# A nanobody against the SH2 domain of Ras GTPase-activating protein 1

The target is the SH2 domain of bovine Ras GTPase-activating protein 1.

Target sequence: WFHGKISKQEAYNLLMTVGQACSFLVRPSDNTPGDYSLYFRTSENIQRFKICPTPNNQFMMGGRYYNSIGDIIDHYRKEQIVEGYYLKEPV

Starting nanobody, numbered sequentially along the chain: QLQLVESGGGLVQAGGSMRLSCAASGSISGYVMGWHRQAPGKQRELVAAIDDDKTAYDDSVKGRFTISRDNTKNTVYLQMNSLKVEDTAVYYCARSKPEGEFTFGYWGQGTQVTVSS

All structures and binding outcomes here are computational predictions, and none has been measured.

## 1. Leucine in place of Ala56, asparagine in place of Phe102

This mutant is predicted to bind more weakly than the starting design. Originally, Ala56 in CDR2 rests against target Met16, while Phe102 in CDR3 packs against target Tyr12 and Ile46 and forms a backbone hydrogen bond with the latter. The mutant has no reliable pose. Asparagine gives up a hydrophobic ring and leucine may crowd the target, but their effects cannot be separated. The start remains the working design.

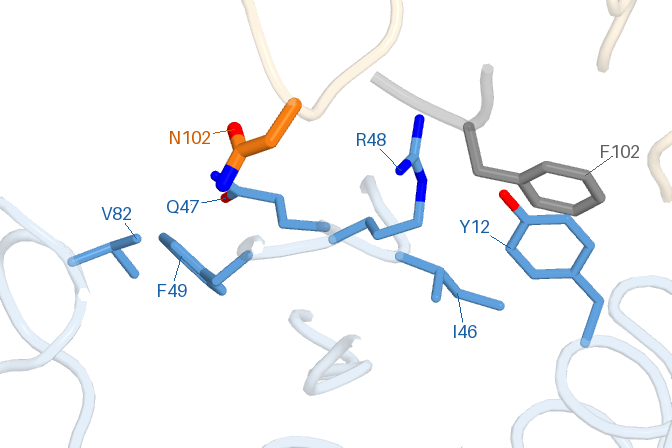
Asparagine in place of Phe102, overlaid on the earlier pose, with the old side chain gray, the new one orange and target Tyr12, Ile46, Gln47, Arg48, Phe49 and Val82 blue. Only one of the repeated predictions is pictured each time, with dashes for its possible hydrogen bonds; the text goes by what most predictions agree on, which may be fewer bonds.

## 2. Arginine in place of Asp58, valine in place of Phe104

The computed effect on binding is detrimental, and both mutations are dropped. Asp58 in CDR2 forms a salt bridge with target Arg41, and the backbone of Phe104 in CDR3 hydrogen-bonds to target Asn45. The mutant cannot be placed with confidence. Arginine facing arginine would turn attraction into repulsion, though the valine could also account for the loss.

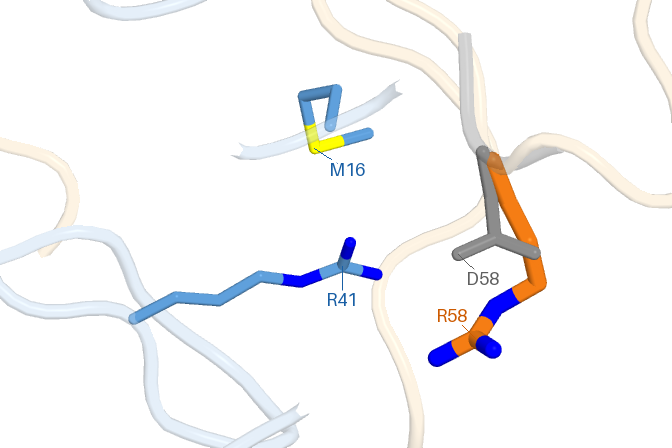
Arginine in place of Asp58, overlaid on the earlier pose beside target Met16 and Arg41.

## 3. Isoleucine in place of Lys54, tyrosine in place of Glu101

The modelled interface is worse than that of the working design, which stays. Lys54 in CDR2 lies against target Gln9, while Glu101 in CDR3 makes a salt bridge to target Lys8 and a hydrogen bond to target Tyr12. Tyrosine cannot keep that charge pair, but with two mutations and no dependable pose, the cause is uncertain.

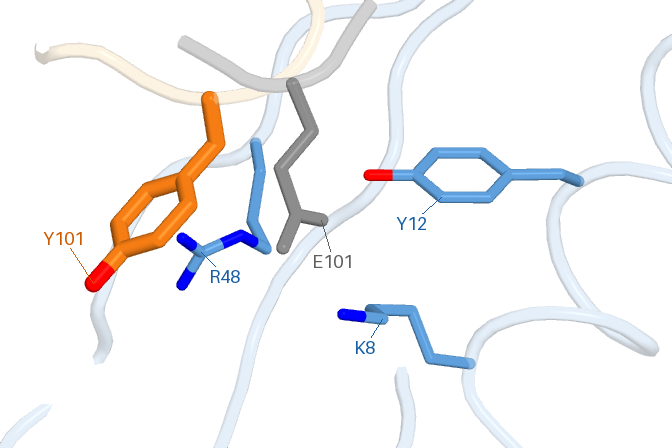
Tyrosine in place of Glu101, overlaid on the earlier pose beside target Lys8, Tyr12 and Arg48.

## 4. Tryptophan in place of Phe102

Predicted affinity increases greatly, and this becomes the working design. Tryptophan keeps the packing against target Tyr12 and Ile46, along with the backbone hydrogen bond to Ile46. Elsewhere, framework Lys62 now touches target Thr17. Since position 102 has the same partners as before, the likely explanation is that the broader indole ring covers this hydrophobic patch more fully.

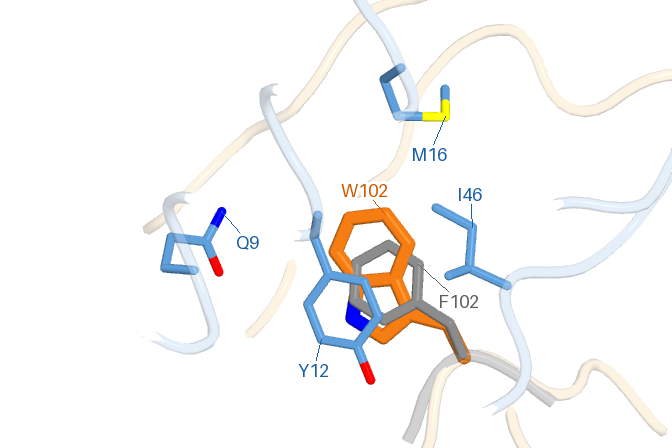
Tryptophan in place of Phe102, with target Gln9, Tyr12, Met16 and Ile46.

## 5. Asparagine in place of Asp51

Against the working design, this mutant is expected to bind far more weakly, and it is set aside. Asp51 in CDR2 has no steady contact with the target, and the mutant has no convincing pose, so contacts do not explain the loss. The side chains are nearly the same size, which suggests that the carboxylate matters, perhaps for loop shape.

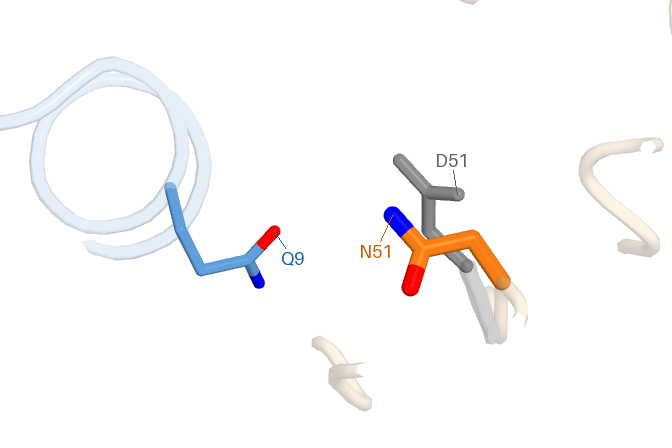
Asparagine in place of Asp51, overlaid on the earlier pose with target Gln9.

## 6. Valine in place of Phe104

The predicted effect is strongly detrimental, so phenylalanine stays. Its hydrogen bond to target Asn45 uses the backbone, which valine also has, yet the mutant fails to dock reliably. The ring may hold CDR3 in its binding conformation. Valine alone could therefore have been enough to spoil mutant 2.

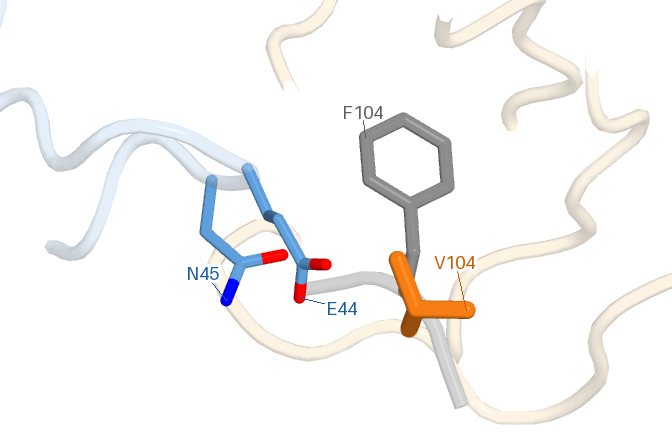
Valine in place of Phe104, overlaid on the earlier pose beside target Glu44 and Asn45.

## 7. Valine in place of Ala56, phenylalanine in place of Trp102

The computed interface is worse than the working design's, and neither mutation is kept. Ala56 touches target Asn13 and Met16, whereas valine touches Tyr12 and Met16. Phenylalanine retains the partners of Trp102, but binder Lys62 loses target Thr17. Undoing mutant 4 plausibly explains the decline, so this says little against valine itself.

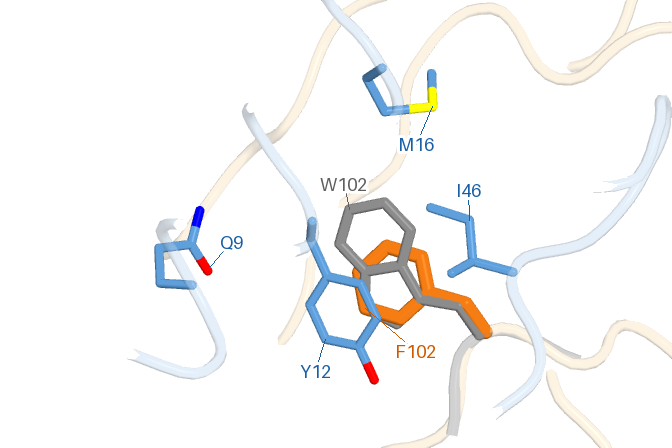
Phenylalanine in place of Trp102, with target Gln9, Tyr12, Met16 and Ile46.

## 8. Asparagine in place of Phe104

Modelled affinity decreases sharply, and the working design is unchanged. With no trustworthy pose, the fate of the backbone bond to target Asn45 is unknown. A small polar residue fares as poorly as a small hydrophobic one, consistent with a structural role for the ring.

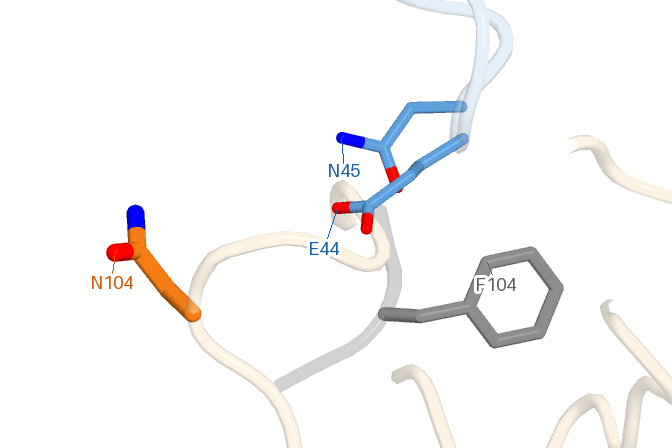
Asparagine in place of Phe104, overlaid on the earlier pose beside target Glu44 and Asn45.

## 9. Leucine in place of Lys54, glutamate in place of Pro98

This mutant is predicted to bind more tightly than the working design, and both mutations carry forward. Leucine packs against target Gln9 as lysine did, so that contact needs no positive charge. Position 98 in CDR3 has no steady target contact with either residue. Better packing, a freer loop or a more negative net charge could each help, and neither mutation can take the credit alone.

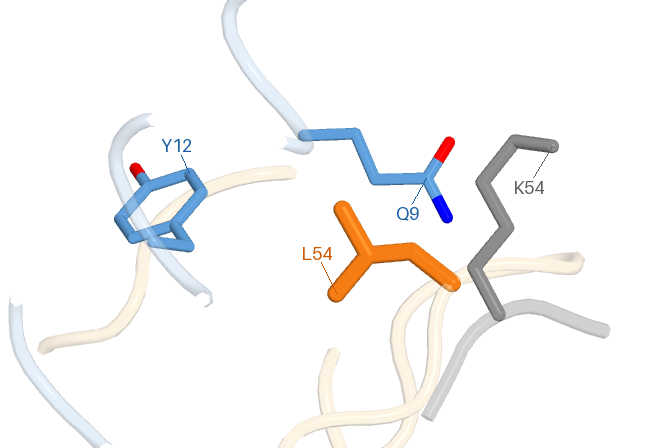
Leucine in place of Lys54, with target Gln9 and Tyr12.

## 10. Proline in place of Thr55

The computed effect on binding is favorable, and proline joins the working design. Like threonine, it only grazes target Asn13, but binder Trp102 now also reaches target Met16. The benefit is probably indirect: proline restricts the backbone and may steady CDR2 in a shape that seats the nanobody better.

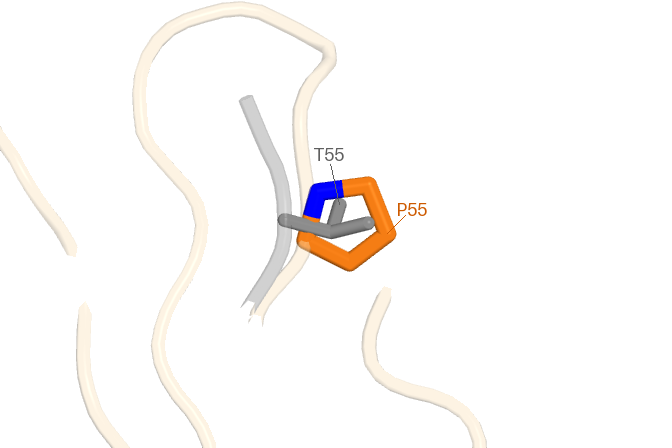
Proline in place of Thr55, with no target residue near enough to be drawn.

## 11. Asparagine in place of Phe104, in the updated working design

The predicted interface is far worse, and the mutation is discarded. Phe104 still makes its backbone bond to target Asn45, while the asparagine mutant again finds no settled pose. The changes at binder positions 54, 55 and 98 evidently do not compensate for losing the ring.

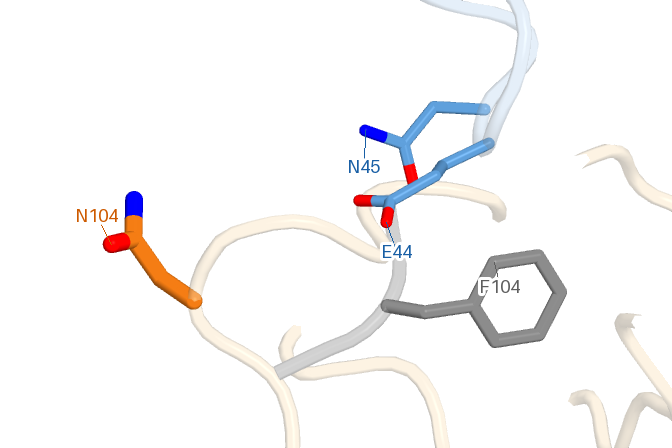
Asparagine in place of Phe104, superimposed on the earlier pose near target Glu44 and Asn45.

## 12. Asparagine in place of Pro55, tyrosine in place of Phe104

Expected affinity falls steeply relative to the working design, which is retained. Pro55 brushes target Asn13 and Phe104 bonds to target Asn45, but the mutant's placement is too uncertain to follow either contact. Losing proline's restraint, adding a hydroxyl to the ring, or both could be responsible.

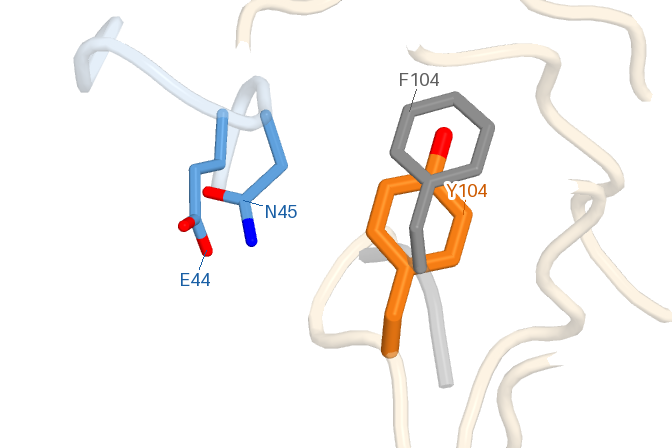
Tyrosine in place of Phe104, with target Glu44 and Asn45.

## 13. Isoleucine in place of Ala56

This mutant is computed to bind much more weakly, so alanine stays. Its methyl group sits against Asn13 and Met16 on the target helix, and with isoleucine no clear binding mode emerges. Space is probably tight here: valine still docks in mutant 7, but the larger isoleucine appears not to fit.

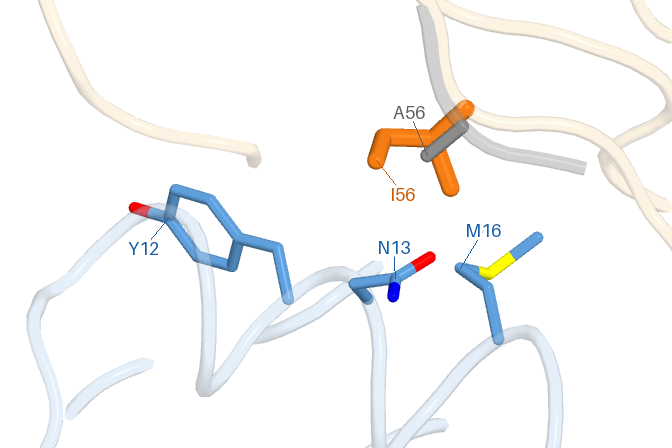
Isoleucine in place of Ala56, with target Tyr12, Asn13 and Met16.

## 14. Lysine in place of Glu101

The predicted effect is about neutral, and glutamate is kept. In the working design, Glu101 now pairs with target Arg48 rather than Lys8. Lysine removes that salt bridge and puts a positive charge near the arginine, so the contacts suggest a penalty that does not appear. Perhaps these flexible side chains are well screened by solvent.

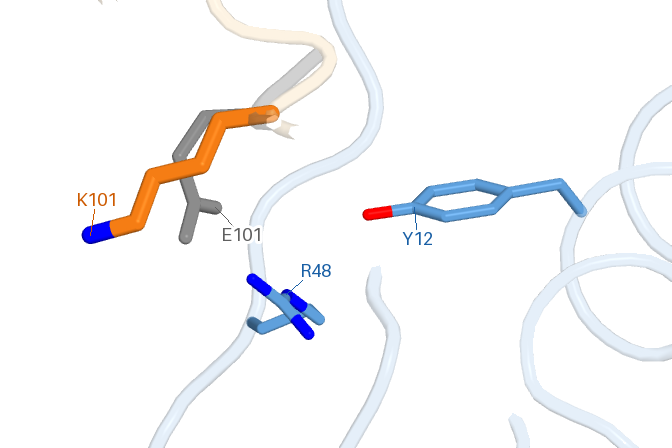
Lysine in place of Glu101, with target Tyr12 and Arg48.

## 15. Tyrosine in place of Phe104

The modelled interface is far worse than that of the working design, which keeps phenylalanine. The backbone bond to target Asn45 does not explain this, and the mutant has no reliable pose. A single added hydroxyl is enough, suggesting that the ring occupies a snug, nonpolar space. It could also account for mutant 12 without any effect at position 55.

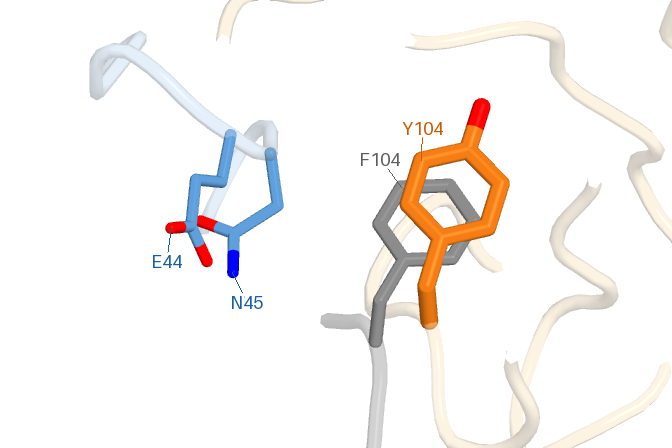
Tyrosine in place of Phe104, shown beside target Glu44 and Asn45.

## 16. Arginine in place of Tyr57

Predicted affinity decreases greatly, and the mutation is dropped. Tyr57 in CDR2 makes only glancing contact with target Met16 and Thr17, and the mutant cannot be docked convincingly. Such light contact hardly explains the loss. The ring may support the loop, or a positive charge may be unwelcome here.

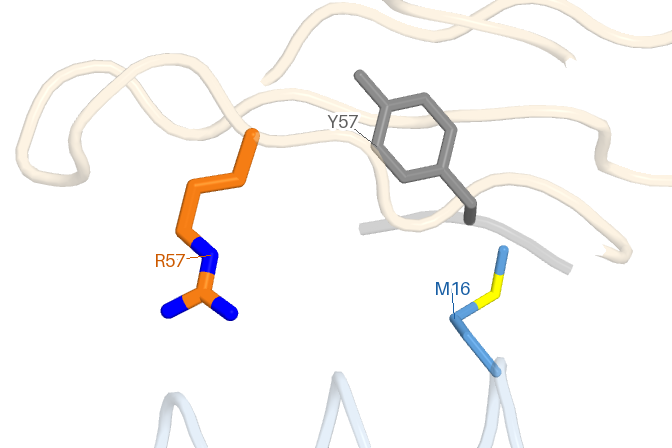
Arginine in place of Tyr57, overlaid on the earlier pose beside target Met16.

## 17. Isoleucine in place of Leu54

The mutant and the working design are expected to bind about equally, and leucine stays. Both side chains pack against target Gln9, so branching seems unimportant. This hints that tyrosine at 101 is the costlier mutation in mutant 3, although the backgrounds differ and lysine is tolerated at that position.

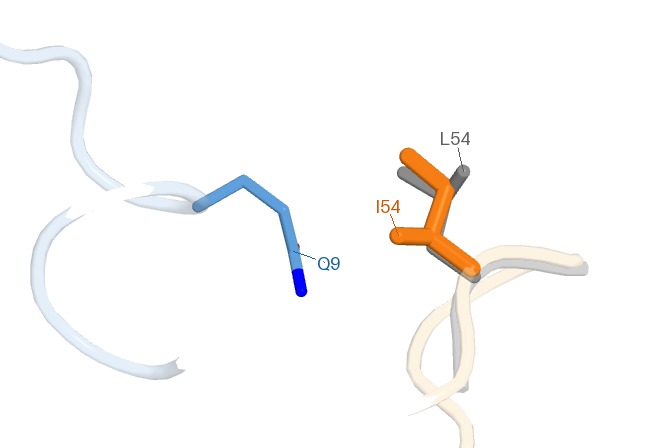
Isoleucine in place of Leu54, with target Gln9.

## What this target wants from a binder

The best design overall is mutant 10, predicted to bind far better than the start. It carries leucine in place of Lys54, proline in place of Thr55, glutamate in place of Pro98 and tryptophan in place of Phe102.

Final sequence: QLQLVESGGGLVQAGGSMRLSCAASGSISGYVMGWHRQAPGKQRELVAAIDDDLPAYDDSVKGRFTISRDNTKNTVYLQMNSLKVEDTAVYYCARSKEEGEWTFGYWGQGTQVTVSS

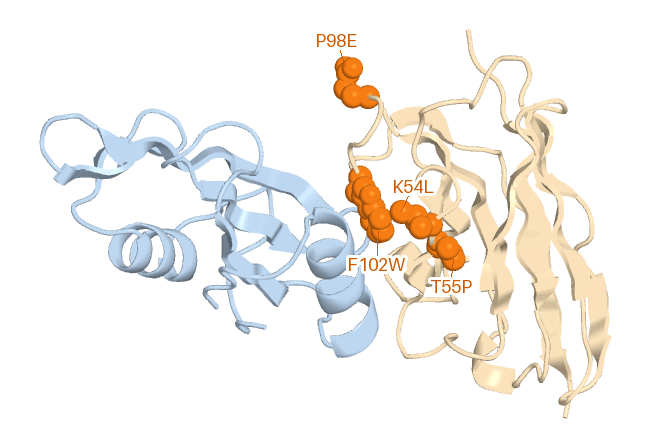
The final complex, with the target pale blue, the nanobody pale orange and side chains that differ from the start as orange spheres.

In this confidently modelled interface, binder Trp102 spans target Tyr12, Met16 and Ile46. Framework residues His36, Arg44, Leu46 and Trp107 surround target Glu44, with Arg44 supplying a salt bridge, while binder Asp59 and Lys62 lean on target Thr17. These framework positions are never mutated, so their preferences are untested.

The predictions favor a large aromatic side chain at binder position 102, a small one at 56 and proline at 55. They favor leucine at 54 together with glutamate at 98, with isoleucine serving equally at 54. Keeping Asp58 opposite target Arg41 makes chemical sense, though no mutant isolates it, whereas position 101 accepts either charge.

The predictions argue against bulk at 56 and against replacing Phe104, even with tyrosine. They also favor keeping Asp51 and Tyr57, each tested with one substitution. These last three side chains make little or no direct contact with the target, and probably matter by shaping the loops that do.